# Designing a nanobody against a bacterial HEAT repeat protein

A tryptophan on a helix is the most distinctive residue of this site, and the starting nanobody surrounds it with both loop and framework side chains. The target is a bacterial HEAT repeat domain-containing protein.

Target sequence: MQAVLTNPIKLIKSCADKSKKFPKDVIPYLLKASENADNKTRNDIENHIVKMGESAIPTLINALRNSKGTTRALIAMTLIRLGSASIEPLQVAYEKNLENQWIVNYIVSEIQGTQRPLSNVVNLKKVLVG

Starting binder sequence: QVQLQESGGGLVQAGDSLRLSCTTSGSPSDIVQMGWFRQAPGEEREFGASITDRGRTNYADSVKGRFTISRDNAKNTVYLQMNSLKAEDTAVYYCAANTLSRRGFPSMDVYWGQGTQVTVSS

Computed backbone of the complex, before any changes:
Amino acid sequence: MQAVLTNPIKLIKSCADKSKKFPKDVIPYLLKASENADNKTRNDIENHIVKMGESAIPTLINALRNSKGTTRALIAMTLIRLGSASIEPLQVAYEKNLENQWIVNYIVSEIQGTQRPLSNVVNLKKVLVG
Amino acid sequence: QVQLQESGGGLVQAGDSLRLSCTTSGSPSDIVQMGWFRQAPGEEREFGASITDRGRTNYADSVKGRFTISRDNAKNTVYLQMNSLKAEDTAVYYCAANTLSRRGFPSMDVYWGQGTQVTVSS
């Protein structure tokens, strides 16, 4: 894949400028820009959205519903990194699409990883060996 | 890519137990979640149970307490132990895997098996 030659800082600034023309959250523009960006730029976009904090969560959850592939990975990792603040909004969001419900369950499980009521086969040593 | 192979379906009586297996091949290291969905005749496919690479499980309310999902990393296999089966559990059961690749081209994708029929006679 040919990498995007744009400086990640310039790409993020361009997305912020576009959002000002449409007085809306910058996140949809960043996500759209990430679709054809190289890995460094996608990582920089992820870090930028994480720095926005909990205010980003409603927009990220909405964007998750129509996401696939690399954009889905970016949104999921961002929600995981935002941490426990993502849990309640994810759980109260109604999802009819089974793939989306599956992905939400994964995100919530990853955030809750330090609390592990593993009801069926609770053996943390096996998980670590694996 | 990830390939999924289900086995263990069949015809059983209400109250019986049955164990489904799903073996993965291809790139199993990218799998972050595996699970089972089911589709009854004339119904939409619905979530049944899942297990993550860290071992966390989730169950649909309709199967909670009766179904147990587990995994064997050495065999790249996930199991669904189904106890106290009811006629309502009659469905095609599909294995699913969720992958998250973080190297190369990061991507989160879902893969489906071909399904295995479970029929519970009353």
């Amino acid at each position: 894949m040919q990498a995007v030659l744009t400086n990640p800082i310039k790409l993020i600034k361009s997305c912020a400028d576009k959002s000002k023309k449409f007085p809306k959250d910058v996140i949809p523009y960043l996500l759209k820009a990430s679709e054809n960006a190289d890995n460094k730029t996608r990582n920089d976009i992820e870090n930028h959205i994480v720095k926005m904090g909990e205010s980003a969560i409603p927009t990220l959850i909405n964007a998750l519903r129509n996401s696939k592939g690399t954009t889905r990975a970016l949104i999921a990792m961002t929600l995981i990194r935002l941490g426990s603040a993502s849990i309640e909004p994810l759980q109260v969001a109604y999802e009819k699409n089974l793939e989306n419900q599956w992905i939400v369950n994964y995100i919530v499980s990853e955030i809750q990883g330090t609390q592990r009521p593993l009801s069926n086969v609770v053996n943390l040593k096996k998980v670590l060996v694996g | 890519q990830v390939q999924l192979q289900e086995s263990g379906g069949g015809l059983v009586q209400a109250g019986d137990s049955l164990r489904l297996s799903c073996t993965t091949s291809g790139s199993p290291s990218d799998i972050v979640q595996m699970g089972w969905f089911r589709q009854a005749p004339g119904e939409e496919r619905e979530f049944g149970a899942s297990i993550t690479d860290r071992g966390r499980t989730n169950y649909a309310d309709s199967v909670k307490g009766r179904f147990t999902i587990s995994r064997d990393n050495a065999k790249n296999t996930v199991y669904l132990q189904m106890n106290s089966l009811k006629a309502e559990d009659t469905a095609v059961y599909y294995c699913a895997a969720n992958t998250l690749s973080r190297r190369g081209f990061p991507s989160m994708d879902v893969y489906w098996g071909q399904g295995t029929q479970v029929t519970v006679s009353s």

That tryptophan is target Trp102. Residues are numbered sequentially along each chain rather than by an antibody scheme, and CDR1, CDR2 and CDR3 are the binder's recognition loops. Every structure and every verdict on binding here is computed, not measured.

## Trial 1

What happens to the binder with proline in place of Gly55 and lysine in place of Phe105?

Prediction: The pair is predicted to strengthen binding, and this variant becomes the working design. Neither old residue has a stable contact, nor does the proline. In CDR3, the lysine hydrogen-bonds to the backbone of target Glu35 and lies against target Arg42 and Thr70. These contacts may outweigh repulsion from the arginine, although neither mutation is tested alone.

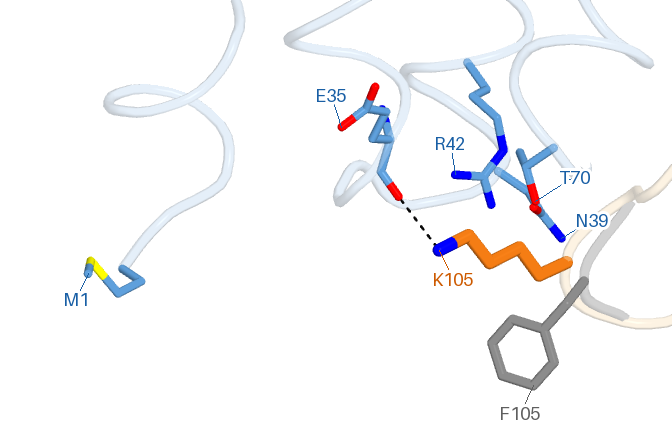
Lysine (orange) in place of binder Phe105 (gray), with target residues including Glu35, Arg42 and Thr70 (blue). In every panel, a dashed line is a polar contact in that particular model; only those that persist from model to model count as bonds in the text.

## Trial 2

How does the binder fare with aspartate in place of Asn98 and glycine in place of Val110?

Prediction: Binding is predicted to weaken greatly, so neither CDR3 mutation is kept. The aspartate adds a hydrogen bond to target Trp102, but glycine gives up valine's packing against target Glu99, Trp102 and Ile103, and the binder shifts. Lost nonpolar cover for the tryptophan is a plausible cause.

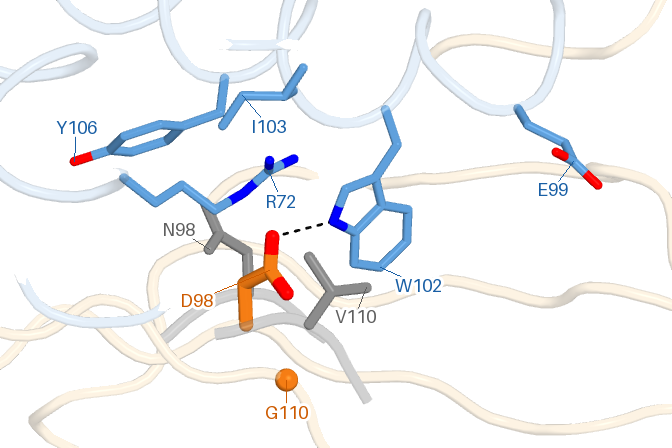
Aspartate and glycine in place of binder Asn98 and Val110, with target Glu99, Trp102 and Ile103.

## Trial 3

What if CDR3 carries proline in place of Lys105 and serine in place of Pro106?

Prediction: These mutations are predicted to weaken binding sharply and are dropped. The variant cannot be placed reliably, so its contacts are unknown. Proline lacks the amino group that lysine offers the backbone of target Glu35, and moving a rigid residue along the loop may disturb binder Pro106's backbone hydrogen bond to target Thr70.

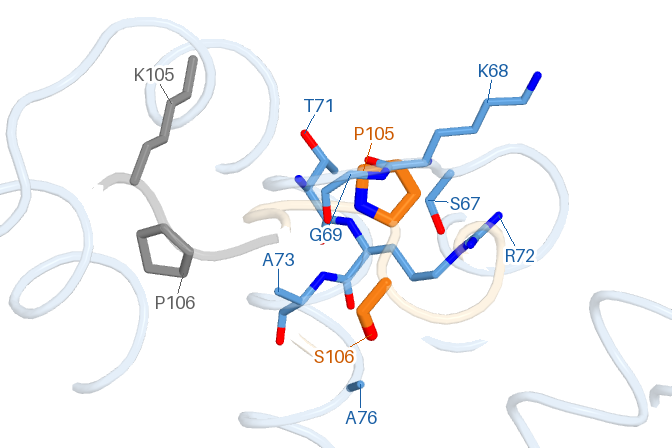
Proline and serine in place of binder Lys105 and Pro106, overlaid on the earlier pose, with target Lys68, Gly69 and Arg72.

## Trial 4

What do isoleucine in place of Gln33 and tyrosine in place of Arg54 do for the binder?

Prediction: A large weakening of binding is predicted, and the working design stands. In CDR1, isoleucine still touches target Trp102 and Tyr106 but cannot make glutamine's hydrogen bond to the tryptophan's backbone. In CDR2, tyrosine trades a salt bridge with target Glu110 for packing against that residue and target Gly113 and Arg116. Packing seems a poor substitute for these polar links.

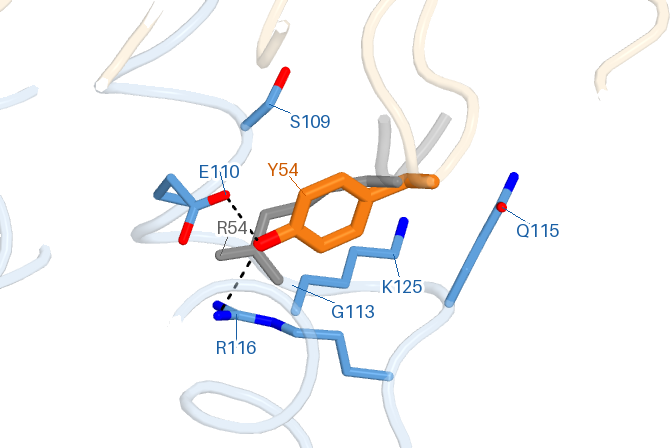
Tyrosine in place of binder Arg54, the old binder overlaid on the new pose, with target Glu110, Gly113 and Arg116.

## Trial 5

What follows from valine in place of Leu100 and serine in place of Gly104 in CDR3?

Prediction: The pair is predicted to weaken binding and is set aside. The shorter valine loses leucine's glancing contact with target Ala73 and Tyr106, while serine preserves the backbone hydrogen bond to target Asn39. Such small differences do not clearly explain the result.

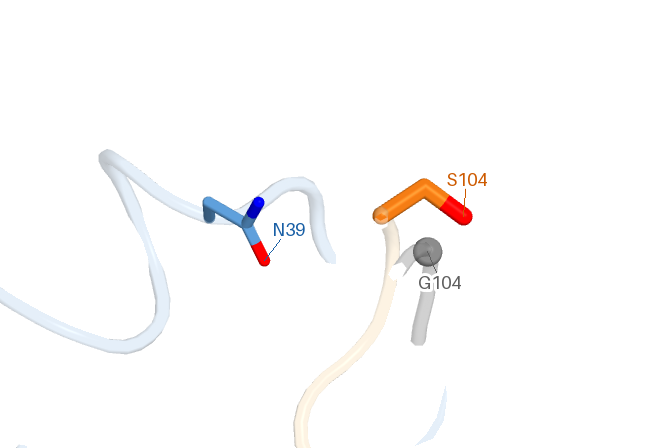
Serine in place of binder Gly104, with target Asn39.

## Trial 6

How does the binder respond to serine in place of Gly35 and tyrosine in place of Arg56?

Prediction: Binding is predicted to weaken, so both are discarded. The arginine rests against target Ser109 and Gln112 and the glycine grazes target Trp102, whereas neither replacement holds a contact. The binder moves, and its Gln33 loses the hydrogen bond to target Trp102, suggesting a cost beyond the mutated positions.

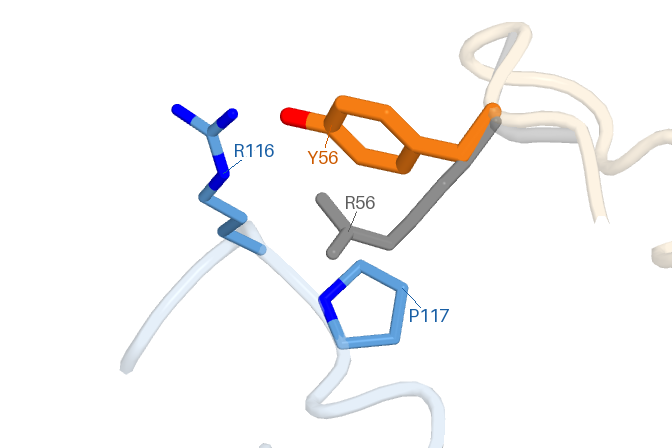
Tyrosine in place of binder Arg56, the old binder overlaid on the new pose, with target Arg116 and Pro117.

## Trial 7

What about glutamine in place of Val32 and alanine in place of Gly35 in CDR1?

Prediction: Together they are predicted to weaken binding, and neither is retained. Glutamine meets target Tyr106 as valine does, and alanine sits more fully against target Trp102. Elsewhere, binder Phe37 and Arg45 leave target Leu98, and binder Ser50 leaves the tryptophan. Whether these losses cause the decline is unclear.

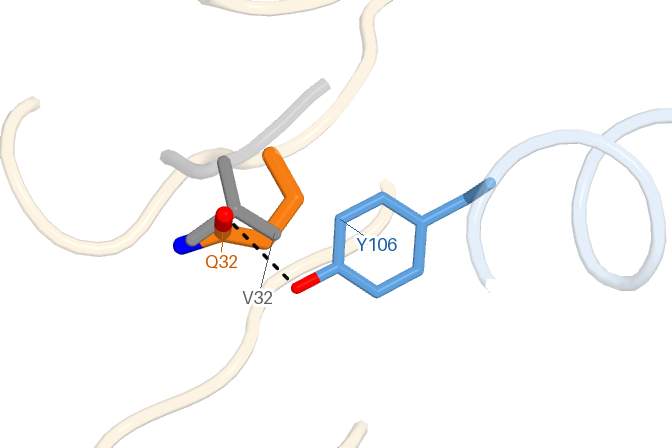
Glutamine in place of binder Val32, with target Tyr106.

## Trial 8

What if the binder has glutamate in place of both Gln33 and Met108?

Prediction: This is predicted to weaken binding severely, and the working design is unchanged. No dependable model of the complex emerges. Before the mutation, methionine nestles among target Arg72, Ala73, Ala76, Ile103 and Tyr106, a largely nonpolar patch where burying a charge is probably costly. Glutamate also lacks the amide with which glutamine can donate a hydrogen bond to the backbone of target Trp102.

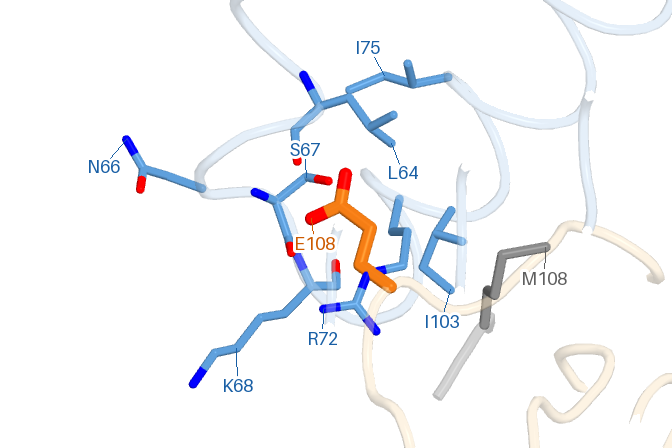
Glutamate in place of binder Met108, overlaid on the earlier pose, with target Arg72, Ile75 and Ile103.

## Trial 9

What comes of arginine in place of Thr52 and serine in place of Asp53 in CDR2?

Prediction: Much weaker binding is predicted, so the pair is dropped. Serine removes a negative charge near target Glu110, which looks helpful in principle. However, threonine only brushes target Ser109, and the much longer arginine may not fit there. The variant's position is too uncertain to confirm this.

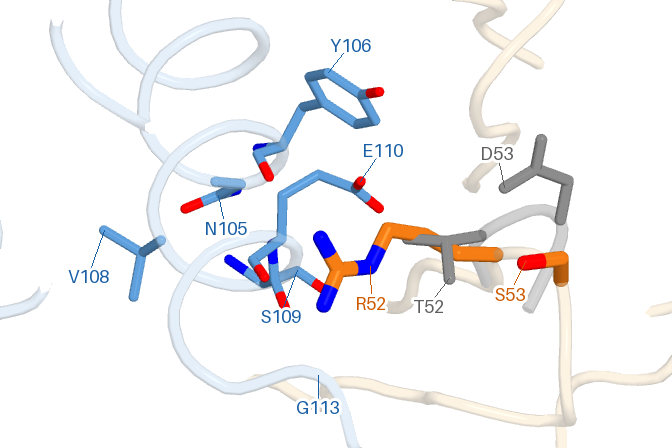
Arginine and serine in place of binder Thr52 and Asp53, overlaid on the earlier pose, with target Tyr106, Ser109 and Glu110.

## Trial 10

How do tyrosine in place of Arg54 and glutamine in place of Asp109 affect the binder?

Prediction: They are predicted to weaken binding and are not carried forward. Tyrosine hydrogen-bonds to target Glu110 and touches target Gly113, but the salt bridge is gone. Glutamine, like aspartate, only skims target Gly69 and Arg72. The lost charge pair is the likelier cause, even though binder Asp53 no longer sits close to target Glu110.

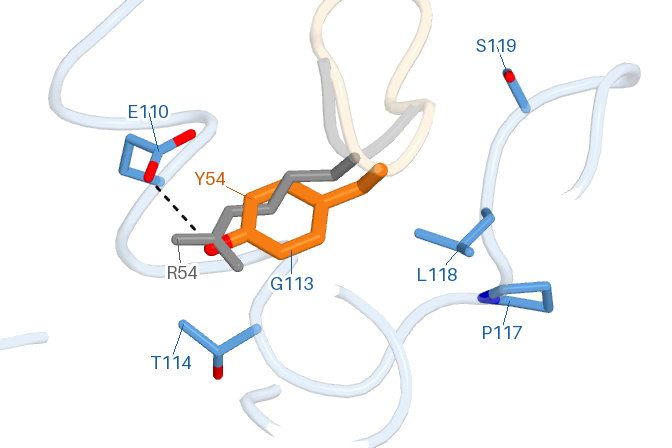
Tyrosine in place of binder Arg54, the old binder overlaid on the new pose, with target Glu110, Gly113 and Thr114.

## Trial 11

What happens when the binder takes proline in place of Gln33 and glutamate in place of Val110?

Prediction: Binding is predicted to weaken greatly, leaving the working design as it is. Proline keeps the packing against target Trp102 and Tyr106 but loses the hydrogen bond to the target backbone. Glutamate hydrogen-bonds to the tryptophan, yet brings a charge to a spot that valine keeps nonpolar. Either mutation could account for the decline.

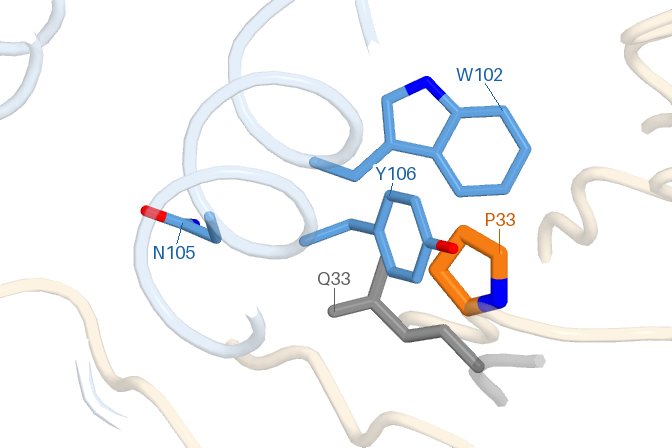
Proline in place of binder Gln33, with target Trp102, Asn105 and Tyr106.

## Trial 12

What about tryptophan in place of Ala96 and leucine in place of Val110 in CDR3?

Prediction: The pair is predicted to strengthen binding, and both join the working design. Like their predecessors, both residues lie against target Trp102, and their larger nonpolar surfaces may enclose it better, although leucine drops valine's contacts with target Glu99 and Ile103. Binder Phe37 and Phe47 now reach target Glu99 and Gln101 respectively, and binder Thr52 hydrogen-bonds to target Ser109. Binder Phe37 and Arg45 leave target Leu98, so those contacts appear dispensable.

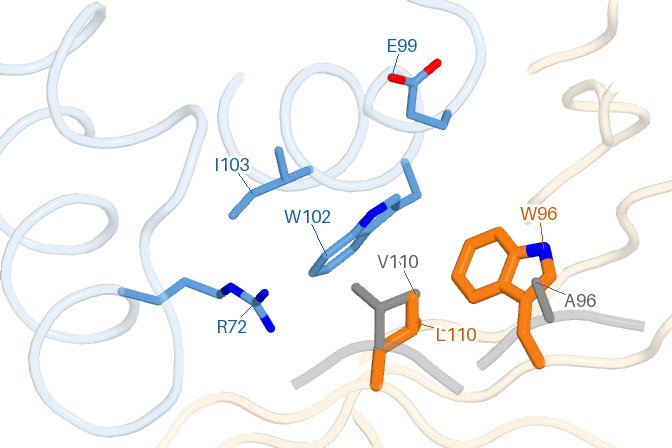
Tryptophan and leucine in place of binder Ala96 and Val110, with target Glu99, Trp102 and Ile103.

## Trial 13

How does the binder fare with lysine in place of Arg54 and proline in place of Leu100?

Prediction: A steep weakening of binding is predicted, and neither mutation stays. Lysine keeps the positive charge but may not reproduce arginine's salt bridge with target Glu110. Leucine only grazes target Ala73, Met77 and Tyr106, though proline could distort CDR3. Without a trustworthy model of the complex, both explanations remain guesses.

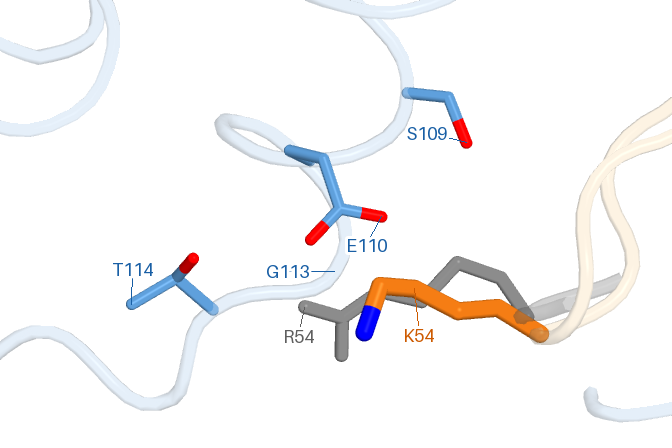
Lysine in place of binder Arg54, overlaid on the earlier pose, with target Ser109, Glu110 and Gly113.

## Trial 14

What do valine in place of Thr52 and glutamine in place of Asp109 mean for the binder?

Prediction: They are predicted to weaken binding sharply and are set aside. The variant has no reliable placement. Valine resembles threonine in shape but lacks its hydroxyl, so it probably forfeits the hydrogen bond to target Ser109. The aspartate has only marginal contact with target Gly69 and Arg72, but its replacement may also contribute.

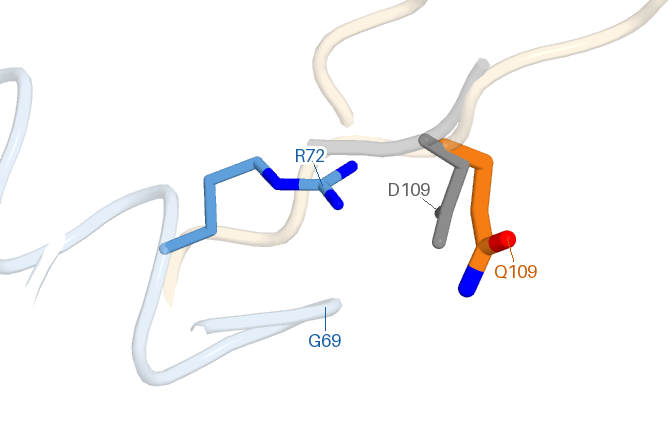
Glutamine in place of binder Asp109, overlaid on the earlier pose, with target Gly69 and Arg72.

## Trial 15

What if the binder carries leucine in place of Ile51 and glycine in place of Ser107?

Prediction: Binding is predicted to weaken greatly, so both are discarded. Neither isoleucine nor leucine has a lasting target contact, while glycine loses serine's contact with target Gly69. The binder shifts, and its Lys105 loses the hydrogen bond to target Glu35. Glycine's flexibility may loosen this stretch of CDR3.

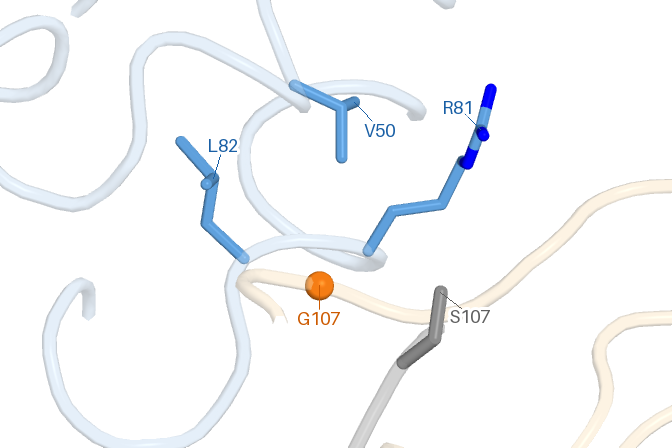
Glycine in place of binder Ser107, the old binder overlaid on the new pose, with target Val50, Arg81 and Leu82.

## Which design comes out ahead?

The best is the design from trial 12, whose predicted binding is far stronger than that of the starting nanobody. It carries proline in place of Gly55, tryptophan in place of Ala96, lysine in place of Phe105 and leucine in place of Val110.

Final binder sequence: QVQLQESGGGLVQAGDSLRLSCTTSGSPSDIVQMGWFRQAPGEEREFGASITDRPRTNYADSVKGRFTISRDNAKNTVYLQMNSLKAEDTAVYYCWANTLSRRGKPSMDLYWGQGTQVTVSS

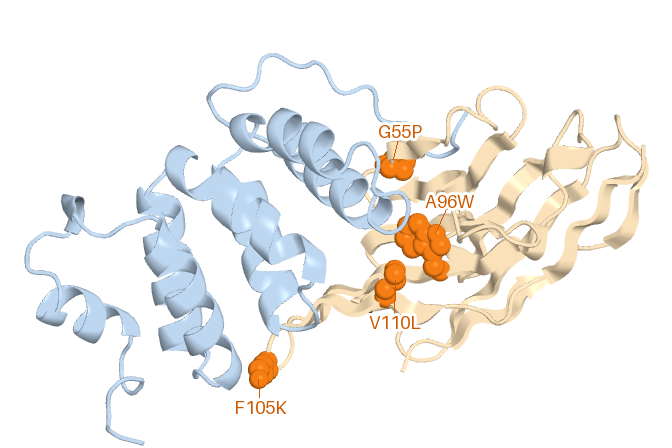
The whole final complex, with the target pale blue, the binder pale orange and side chains that differ from the start as orange spheres.

## What does this target want from a binder?

Because the mutations come in pairs, preferences at single positions are inferences. The predictions favor large nonpolar side chains around target Trp102, supplied by binder Phe37, Trp96 and Leu110. They also favor a nonpolar residue, binder Met108, against target Ala73, Ala76 and Tyr106.

Around that core, they favor specific polar partners: binder Gln33 for the backbone of target Trp102, binder Thr52 for target Ser109, binder Arg54 for target Glu110, and binder Lys105 for the backbone of target Glu35. Binder Arg56 adds a long side chain beside target Ser109 and Gln112.

On the binder, the predictions argue against glutamate at positions 33, 108 and 110, glycine at 107 and 110, and proline at 33, 100 and 105. They also disfavor giving up the hydrogen bond at position 33 or the salt bridge at position 54 in exchange for packing.